# Engineering a nanobody against a YCII-related protein

The target is a YCII-related domain-containing protein from Flavobacteriaceae.

Target sequence: MFIINFNFVKPIEEVNRFTEDHRNYISEQYNTGKFIIGGPKSPRTGGIVIANCDSKEEVYEILDKDPLIQKEVAEYSIIEFTPVMSTTDLNHYHQ

Starting nanobody, numbered sequentially rather than by an antibody scheme: QVQLVESGGGVVQPGRSLRLSCAASGFTFEDYGMGWYRQAPGKQRELVAYIRAYRGSTRYADSVKGRFTISRDNSKNTMYLQMNSLKPEDTAVYYCARGGQGSIRFDYWGQGTQVTVSS

Predicted starting complex, target first:
């Protein structure tokens, strides 16, 4: 599994120009089950997503197509982890 | 240790081509965005091209679009800059740079390689 840490690199006004396209793109990743849970940071300097992709390569391919990344208003970092504990409704992600 | 070593610079006539290479070591190359910067005498360092992590998208400065091509070979830990139709204005020291995993901000730099375009 992967933690995706998004950070905005432009003022929020510039980021907001691409937010609708970004939300549409991200919704598809939740619909396919590639993204599990995510949301904005507090304070809103970016966002966090937990991803269940098959490989790190797939994570890069998904993120490279994100409108916020393509327009260079955000950047990201990735942490890979092995899910071994969760709430009951997430037990099927355990490895 | 992170190491970036540029090669392929030289003196060429206008209209000719050069290929720069950047050999990388000390990190997982495919996980990082990579870029080429250049600095002419008396000028600030400017972005020439960059390529995102893995097989990511490319971006070019307007002054080199259509003439320069950035690429990466992740199996060889090497980034390239193919420079075609070289002009005197392309004369500079060219630096290889590493960004973060998905960052357009660069944190490590090579020593540079000189490219001189003169008749």
């Amino acid at each position: 599994m992967f933690i995706i840490n998004f950070n905005f690199v432009k003022p929020i006004e510039e980021v907001n120009r691409f937010t609708e396209d970004h939300r549409n793109y991200i919704s598809e990743q939740y619909n396919t089950g590639k993204f599990i849970i995510g949301g904005p940071k507090s304070p809103r300097t970016g966002g966090i997503v937990i991803a269940n992709c098959d490989s790190k390569e797939e994570v890069y391919e998904i993120l490279d197509k994100d409108p916020l990344i393509q327009k260079e208003v955000a950047e990201y970092s990735i942490i890979e982890f092995t899910p071994v504990m969760s709430t009951t409704d997430l037990n099927h992600y355990h490895q | 240790q992170v190491q970036l070593v540029e090669s392929g610079g030289g003196v060429v006539q206008p209209g000719r081509s050069l290929r720069l290479s950047c050999a990388a070591s000390g990190f997982t190359f495919e996980d990082y965005g990579m870029g080429w910067y250049r600095q002419a005498p008396g000028k600030q360092r400017e972005l020439v091209a960059y390529i995102r992590a893995y097989r990511g998208s490319t971006r070019y400065a307007d002054s080199v679009k259509g003439r320069f091509t950035i690429s990466r070979d992740n199996s060889k830990n090497t980034m390239y800059l193919q420079m075609n139709s070289l002009k005197p204005e392309d004369t500079a020291v060219y630096y290889c740079a590493r960004g973060g995993q998905g960052s357009i901000r660069f944190d490590y730099w090579g020593q540079g390689t000189q490219v001189t375009v003169s008749s």

All structures and binding changes described here are computed predictions, not measurements.

## Round 1: I104R

The I104R variant is expected to bind more weakly than the starting design, which remains the baseline. In the binder's CDR3, I104 only grazes target E72 and E75. Arginine might seem a natural partner for these glutamates, but the variant has no reliable bound structure, so no salt bridge can be assumed.

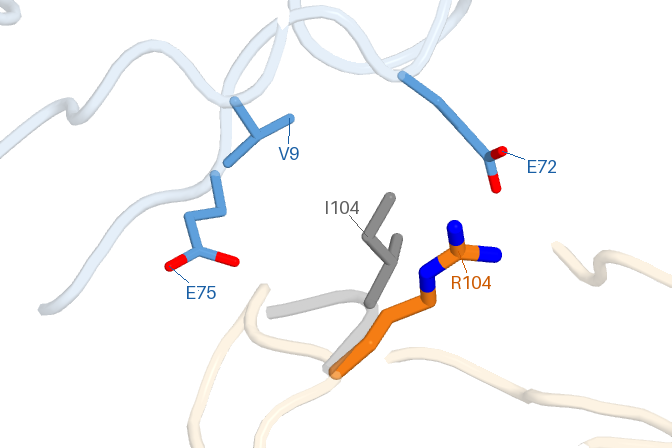
I104R near target V9, E72 and E75, with the old side chain gray, the new one orange and target residues blue. In every panel, a dashed line is a polar contact in that particular model; a bond that most other predictions lack is treated as absent in the text.

## Round 2: S103N

S103N seems to hurt predicted binding and is dropped. S103 in CDR3 lies against target E75 and hydrogen bonds to it. Asparagine can also donate hydrogen bonds, but its longer side chain may not fit the same spacing. The variant's placement is too uncertain to confirm this.

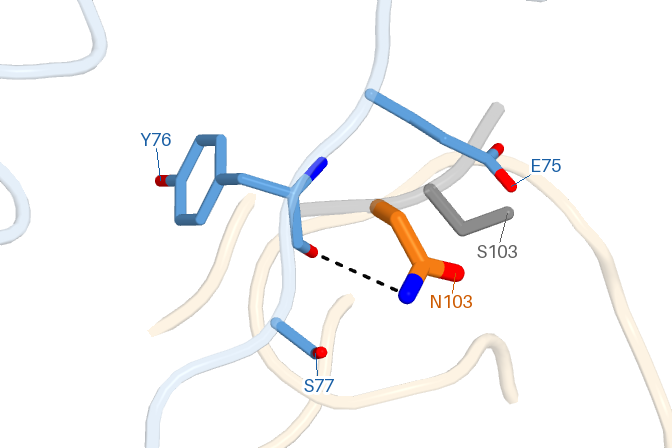
S103N beside target E75, Y76 and S77.

## Round 3: R59G

Modelling suggests that R59G enhances recognition of the target, and this variant becomes the baseline. R59 in CDR2 rests against target E72 and forms a salt bridge with it, whereas glycine makes no lasting contact. The lost contacts do not explain the gain. Possibly, removing a long side chain lets neighboring binder residues settle better around E72.

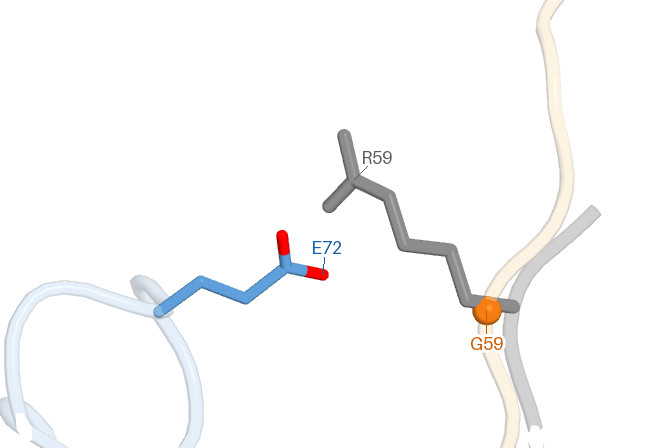
R59G beside target E72.

## Round 4: I104H

For predicted binding, I104H is very harmful, so isoleucine stays. In the new baseline, binder I104 packs against target E72, while the histidine variant cannot be placed with confidence. A flat, polar ring may be a poor substitute for a branched hydrocarbon against the glutamate's carbon chain.

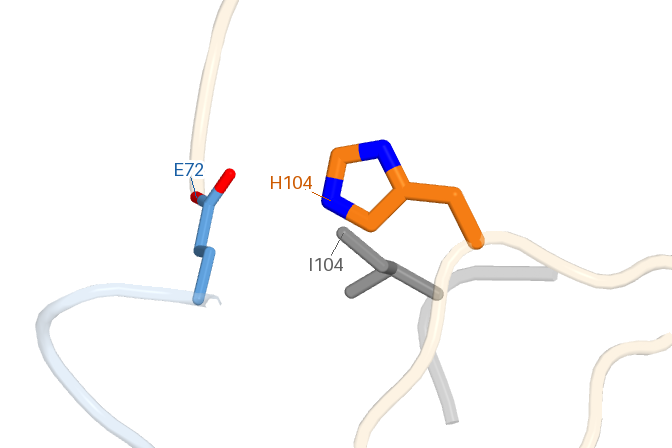
I104H near target E72, with the variant laid onto the earlier design's pose.

## Round 5: S103R

The computed verdict on S103R is strongly detrimental, and the baseline stands. The binder gives up the serine that hydrogen bonds to target E75, and no convincing complex emerges. Arginine complements the glutamate's charge, so this result, like S103N, suggests that size and geometry matter more here.

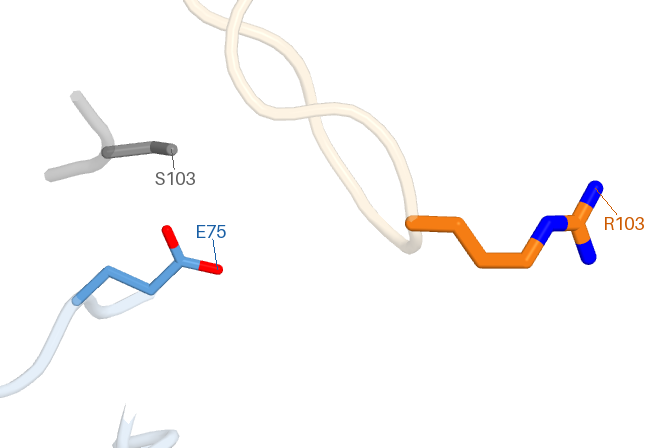
S103R near target E75, with the variant laid onto the earlier design's pose.

## Round 6: S57K

The S57K variant is predicted to bind more weakly than the baseline and is set aside. S57 in CDR2 hydrogen bonds to target D64 through both backbone and side chain. Lysine could in principle pair with aspartate, but probably cannot reproduce this short-range arrangement. How the variant sits on the target is unresolved.

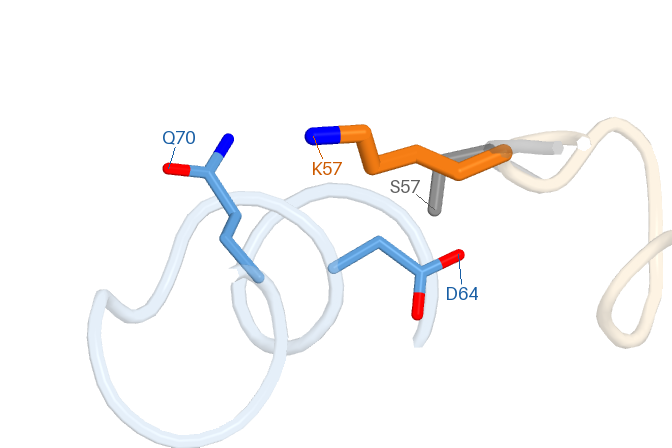
S57K near target D64 and Q70.

## Round 7: D31T

D31T appears to hurt modelled binding severely and is not kept. D31 in CDR1 forms a salt bridge with target K56 and a hydrogen bond with target Y60. Threonine remains polar but has no charge to offer the lysine. That is a plausible cause, although the variant yields no dependable structure to inspect.

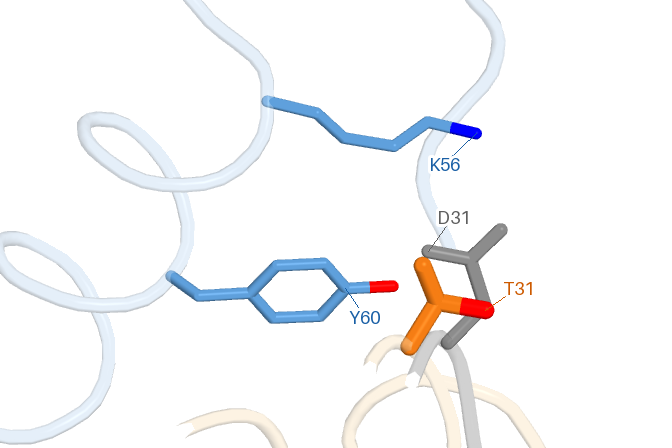
D31T beside target K56 and Y60.

## Round 8: A53I

The prediction is that A53I greatly hinders recognition, so alanine is retained. A53 in CDR2 sits against target Y60. Isoleucine offers more hydrophobic surface, yet leaves the binding arrangement undefined. The space beside the tyrosine may admit a methyl group and little more.

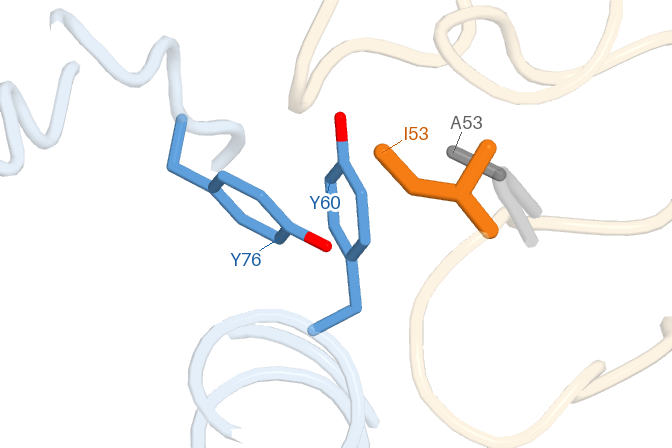
A53I near target Y60 and Y76, with the variant laid onto the earlier design's pose.

## Round 9: I104Y

For binding to the target, I104Y is computed to be very harmful and is discarded. A large aromatic group replaces the CDR3 isoleucine that leans on target E72, and no trustworthy complex results. Arginine, histidine and tyrosine all fare worse here, suggesting a preference for a compact aliphatic side chain.

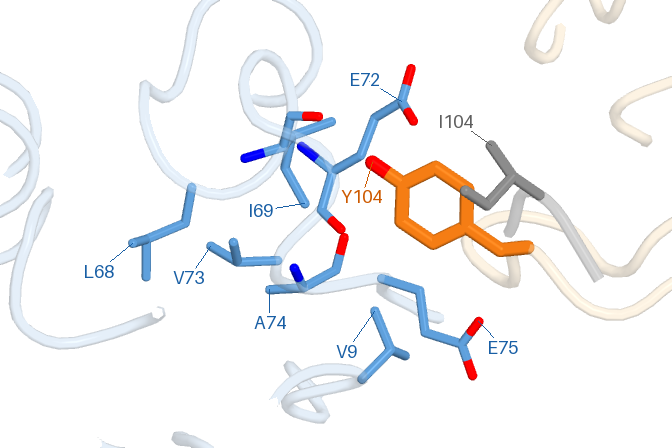
I104Y laid onto the earlier design's pose, among target residues including I69, E72 and E75.

## Round 10: G33T

The predicted verdict on G33T is strongly beneficial, and it joins R59G in the baseline. Neither glycine nor threonine at this CDR1 position makes a steady contact with the target. Elsewhere, binder D31 now hydrogen bonds to target Y60 through its backbone instead of its side chain, and binder R52 stops packing against target I69.

These shifts do not clearly account for so large a gain. Threonine restricts the backbone much more than glycine does, so it may help hold CDR1 in a shape suited to binding.

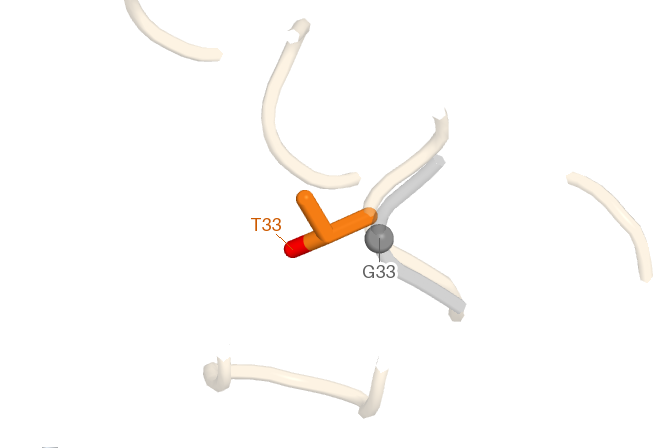
G33T, with no target residue close enough to be drawn.

## Round 11: S57R

The S57R variant is expected to show weaker binding than the new baseline, so serine stays. Binder R57 lies against target Q70, but the backbone and side-chain hydrogen bonds from this position to target D64 disappear. The new packing apparently does not repay that loss. As with lysine, a long basic side chain does less well than the small hydroxyl.

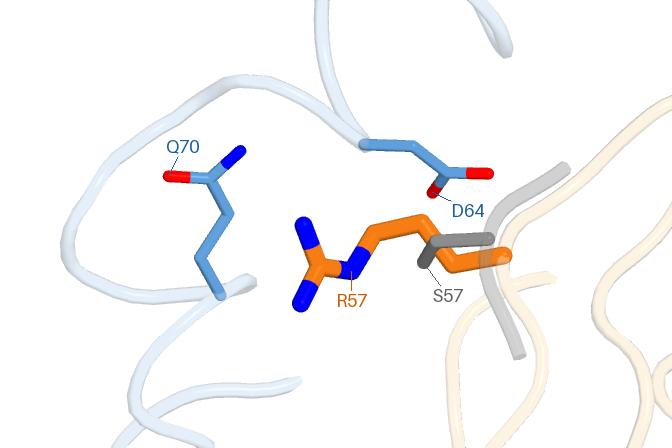
S57R near target D64 and Q70.

## Round 12: R52Y

R52Y seems to damage predicted binding badly and is rejected. R52 in CDR2 forms a salt bridge with target D64. Tyrosine instead packs against target D64 and I69, and binder S57 also loses its side-chain hydrogen bond to D64. Covering a carboxylate while removing its polar partners is generally costly, which may explain the result.

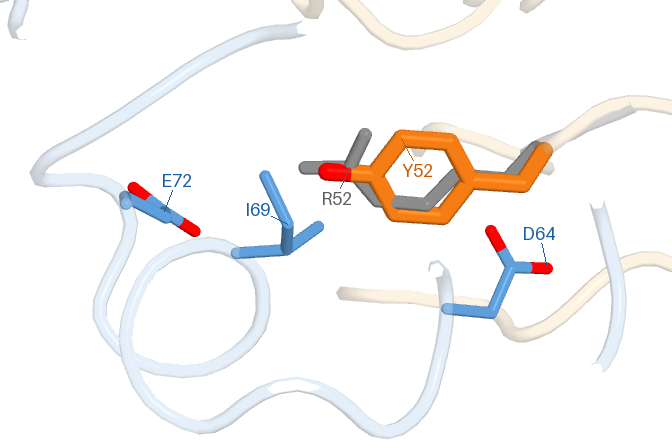
R52Y beside target D64, I69 and E72.

## Round 13: Y54T

Modelling suggests that Y54T greatly hinders recognition, and the baseline is unchanged. At this CDR2 position, both tyrosine and threonine touch target E57 and Y60, though threonine has much less surface to offer. Binder R55 gains a salt bridge with target E57, but binder R52 trades its salt bridge with target D64 for simple packing, and binder Q101 no longer packs against target Y60. The aromatic ring may therefore support contacts beyond its own.

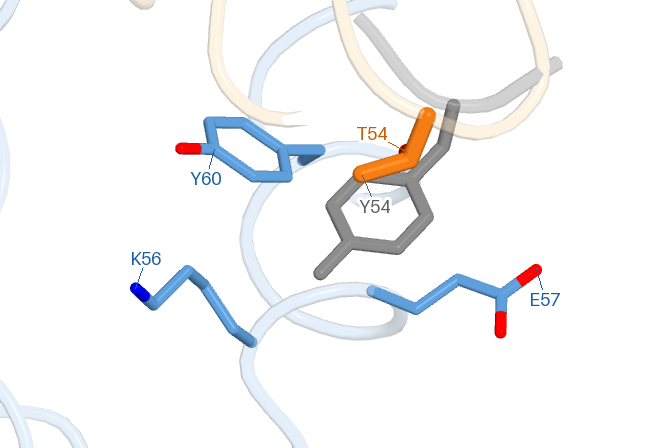
Y54T beside target K56, E57 and Y60.

## Round 14: G102L

For modelled binding, G102L is very harmful, so glycine remains. G102 in CDR3 makes a backbone-to-backbone hydrogen bond with Y76 in a target strand. Such pairing brings the chains close together, and leucine may crowd the site or disfavor the required backbone shape. The variant gives no credible bound structure to distinguish these possibilities.

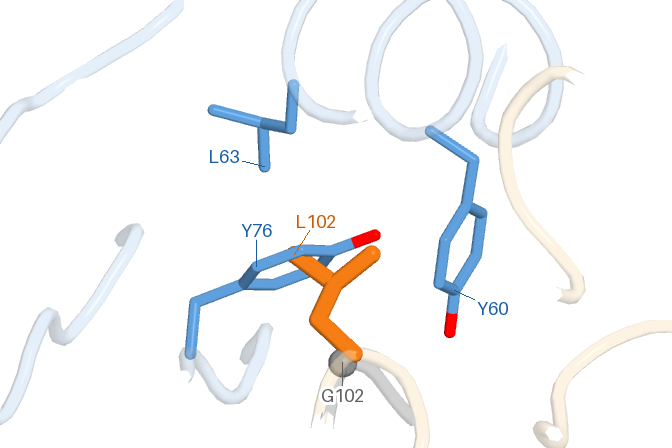
G102L near target Y60, L63 and Y76, with the variant laid onto the earlier design's pose.

## Round 15: G56H

G56H is predicted to be strongly detrimental and is not carried forward. G56 in CDR2 only brushes target D64, yet with histidine the binder has no well-defined position on the target. Glycine may permit a turn that positions binder R52 and S57, or there may simply be no room for a ring.

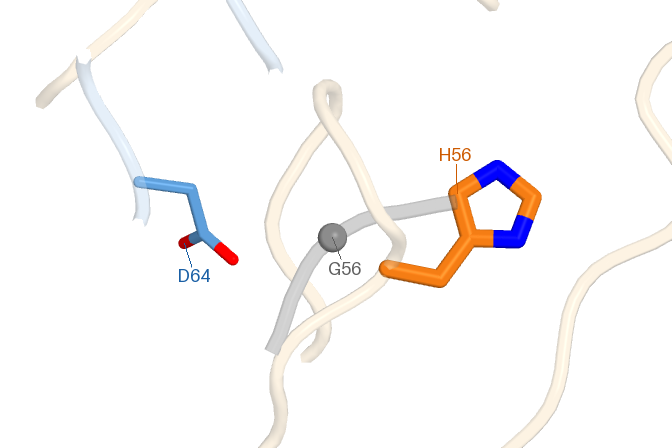
G56H near target D64, with the variant laid onto the earlier design's pose.

## Round 16: S103N

The S103N variant, now built on R59G+G33T, is expected to bind far more weakly than the baseline and is dropped again. Binder S103 still touches and hydrogen bonds to target E75, and asparagine again leaves the complex uncertain. The preference for serine thus persists after changes in the other two loops.

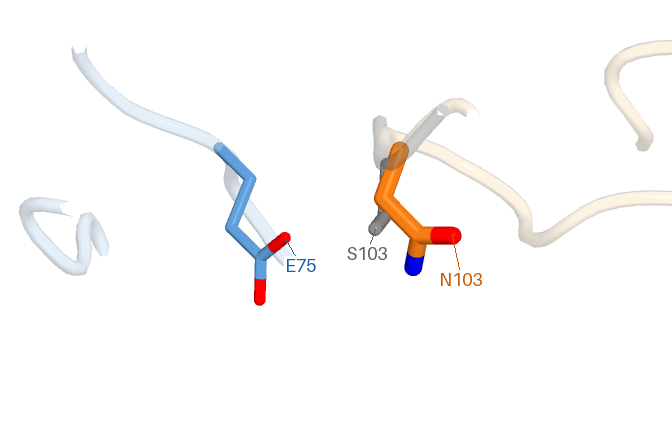
S103N beside target E75.

## Round 17: D31L

D31L appears to hurt computed binding greatly, so aspartate is kept. Leucine preserves the CDR1 backbone hydrogen bond to target Y60 but cannot form the salt bridge with target K56. The changes extend to CDR2: R52 merely packs against target D64 instead of forming a salt bridge, and S57 loses its hydrogen bonds to that residue. The charge pair at position 31 may help align the wider interface.

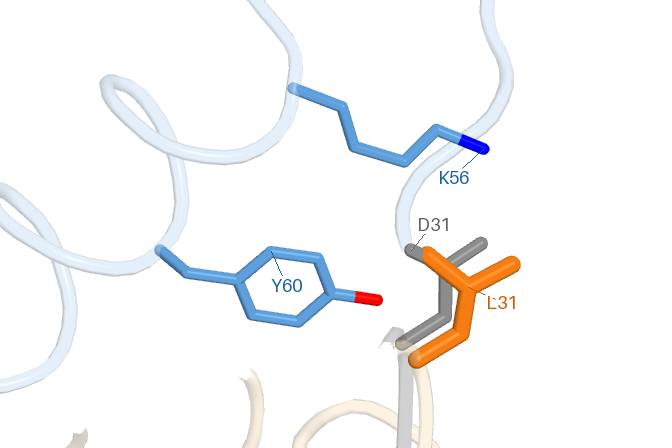
D31L beside target K56 and Y60.

## Round 18: D31I

The prediction is that D31I severely hinders recognition, and the baseline holds. Binder I31 has no salt bridge with target K56 and scarcely reaches target Y60. Binder R52 loses its salt bridge with target D64, and binder Q101 loses its hydrogen bond to the backbone of target I78. Threonine, leucine and isoleucine differ in shape or polarity but all lack a negative charge, which is the likeliest common cause.

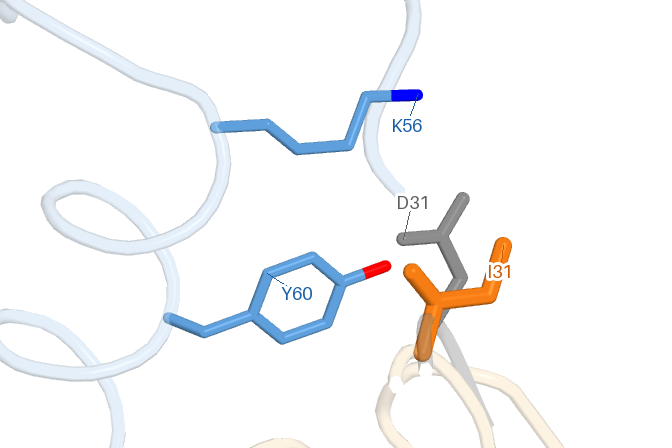
D31I beside target K56 and Y60.

## Round 19: R52S

For binding to the target, R52S is predicted to be very harmful, and arginine stays. Serine has neither the reach nor the charge to replace the CDR2 salt bridge with target D64, and the variant cannot be positioned reliably. Since both a large and a small neutral residue fare badly, the charge pairing probably matters more than bulk alone.

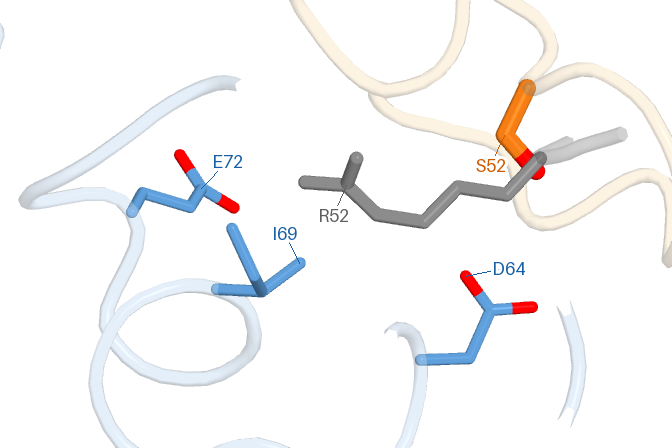
R52S near target D64, I69 and E72.

## The resulting design

The best design is R59G+G33T. Its predicted binding is far better than that of the starting nanobody, and confidence in its modelled interface is moderate.

Final sequence: QVQLVESGGGVVQPGRSLRLSCAASGFTFEDYTMGWYRQAPGKQRELVAYIRAYRGSTGYADSVKGRFTISRDNSKNTMYLQMNSLKPEDTAVYYCARGGQGSIRFDYWGQGTQVTVSS

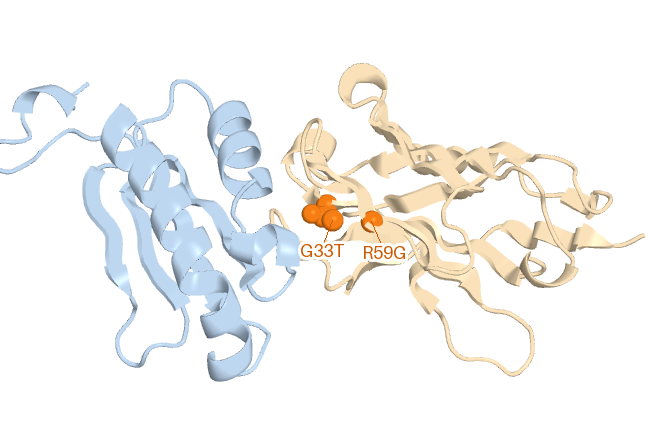
The whole final complex, with the target pale blue, the binder pale orange and the side chains that differ from the start as orange spheres.

## What this target wants from a binder

Along the target's helical surface, the predictions favor specific charge pairs: binder D31 with target K56, and binder R52 with target D64. A small hydroxyl at binder position 57 adds hydrogen bonding to D64. Between these pairs, target Y60 is best met by a small side chain at binder position 53 and an aromatic one at 54.

Along the target's strand, they favor glycine at binder position 102 for backbone pairing with Y76 and serine at 103 against E75, followed by isoleucine at 104 against the target's loop residue E72. Binder Y50, Q101 and R105 also make polar contacts, with target E72, Y60 and I78, and E75 respectively, but no round tests them.

The favored mutations, threonine at 33 and glycine at 59, make no steady target contact, so positions that may shape the loops deserve attention, and not every salt bridge is worth keeping. The predictions argue against neutralizing binder positions 31 or 52, shrinking 54, or enlarging 53, 56, 57, 102, 103 or 104, even when a nearby acidic target residue seems to invite a long basic side chain.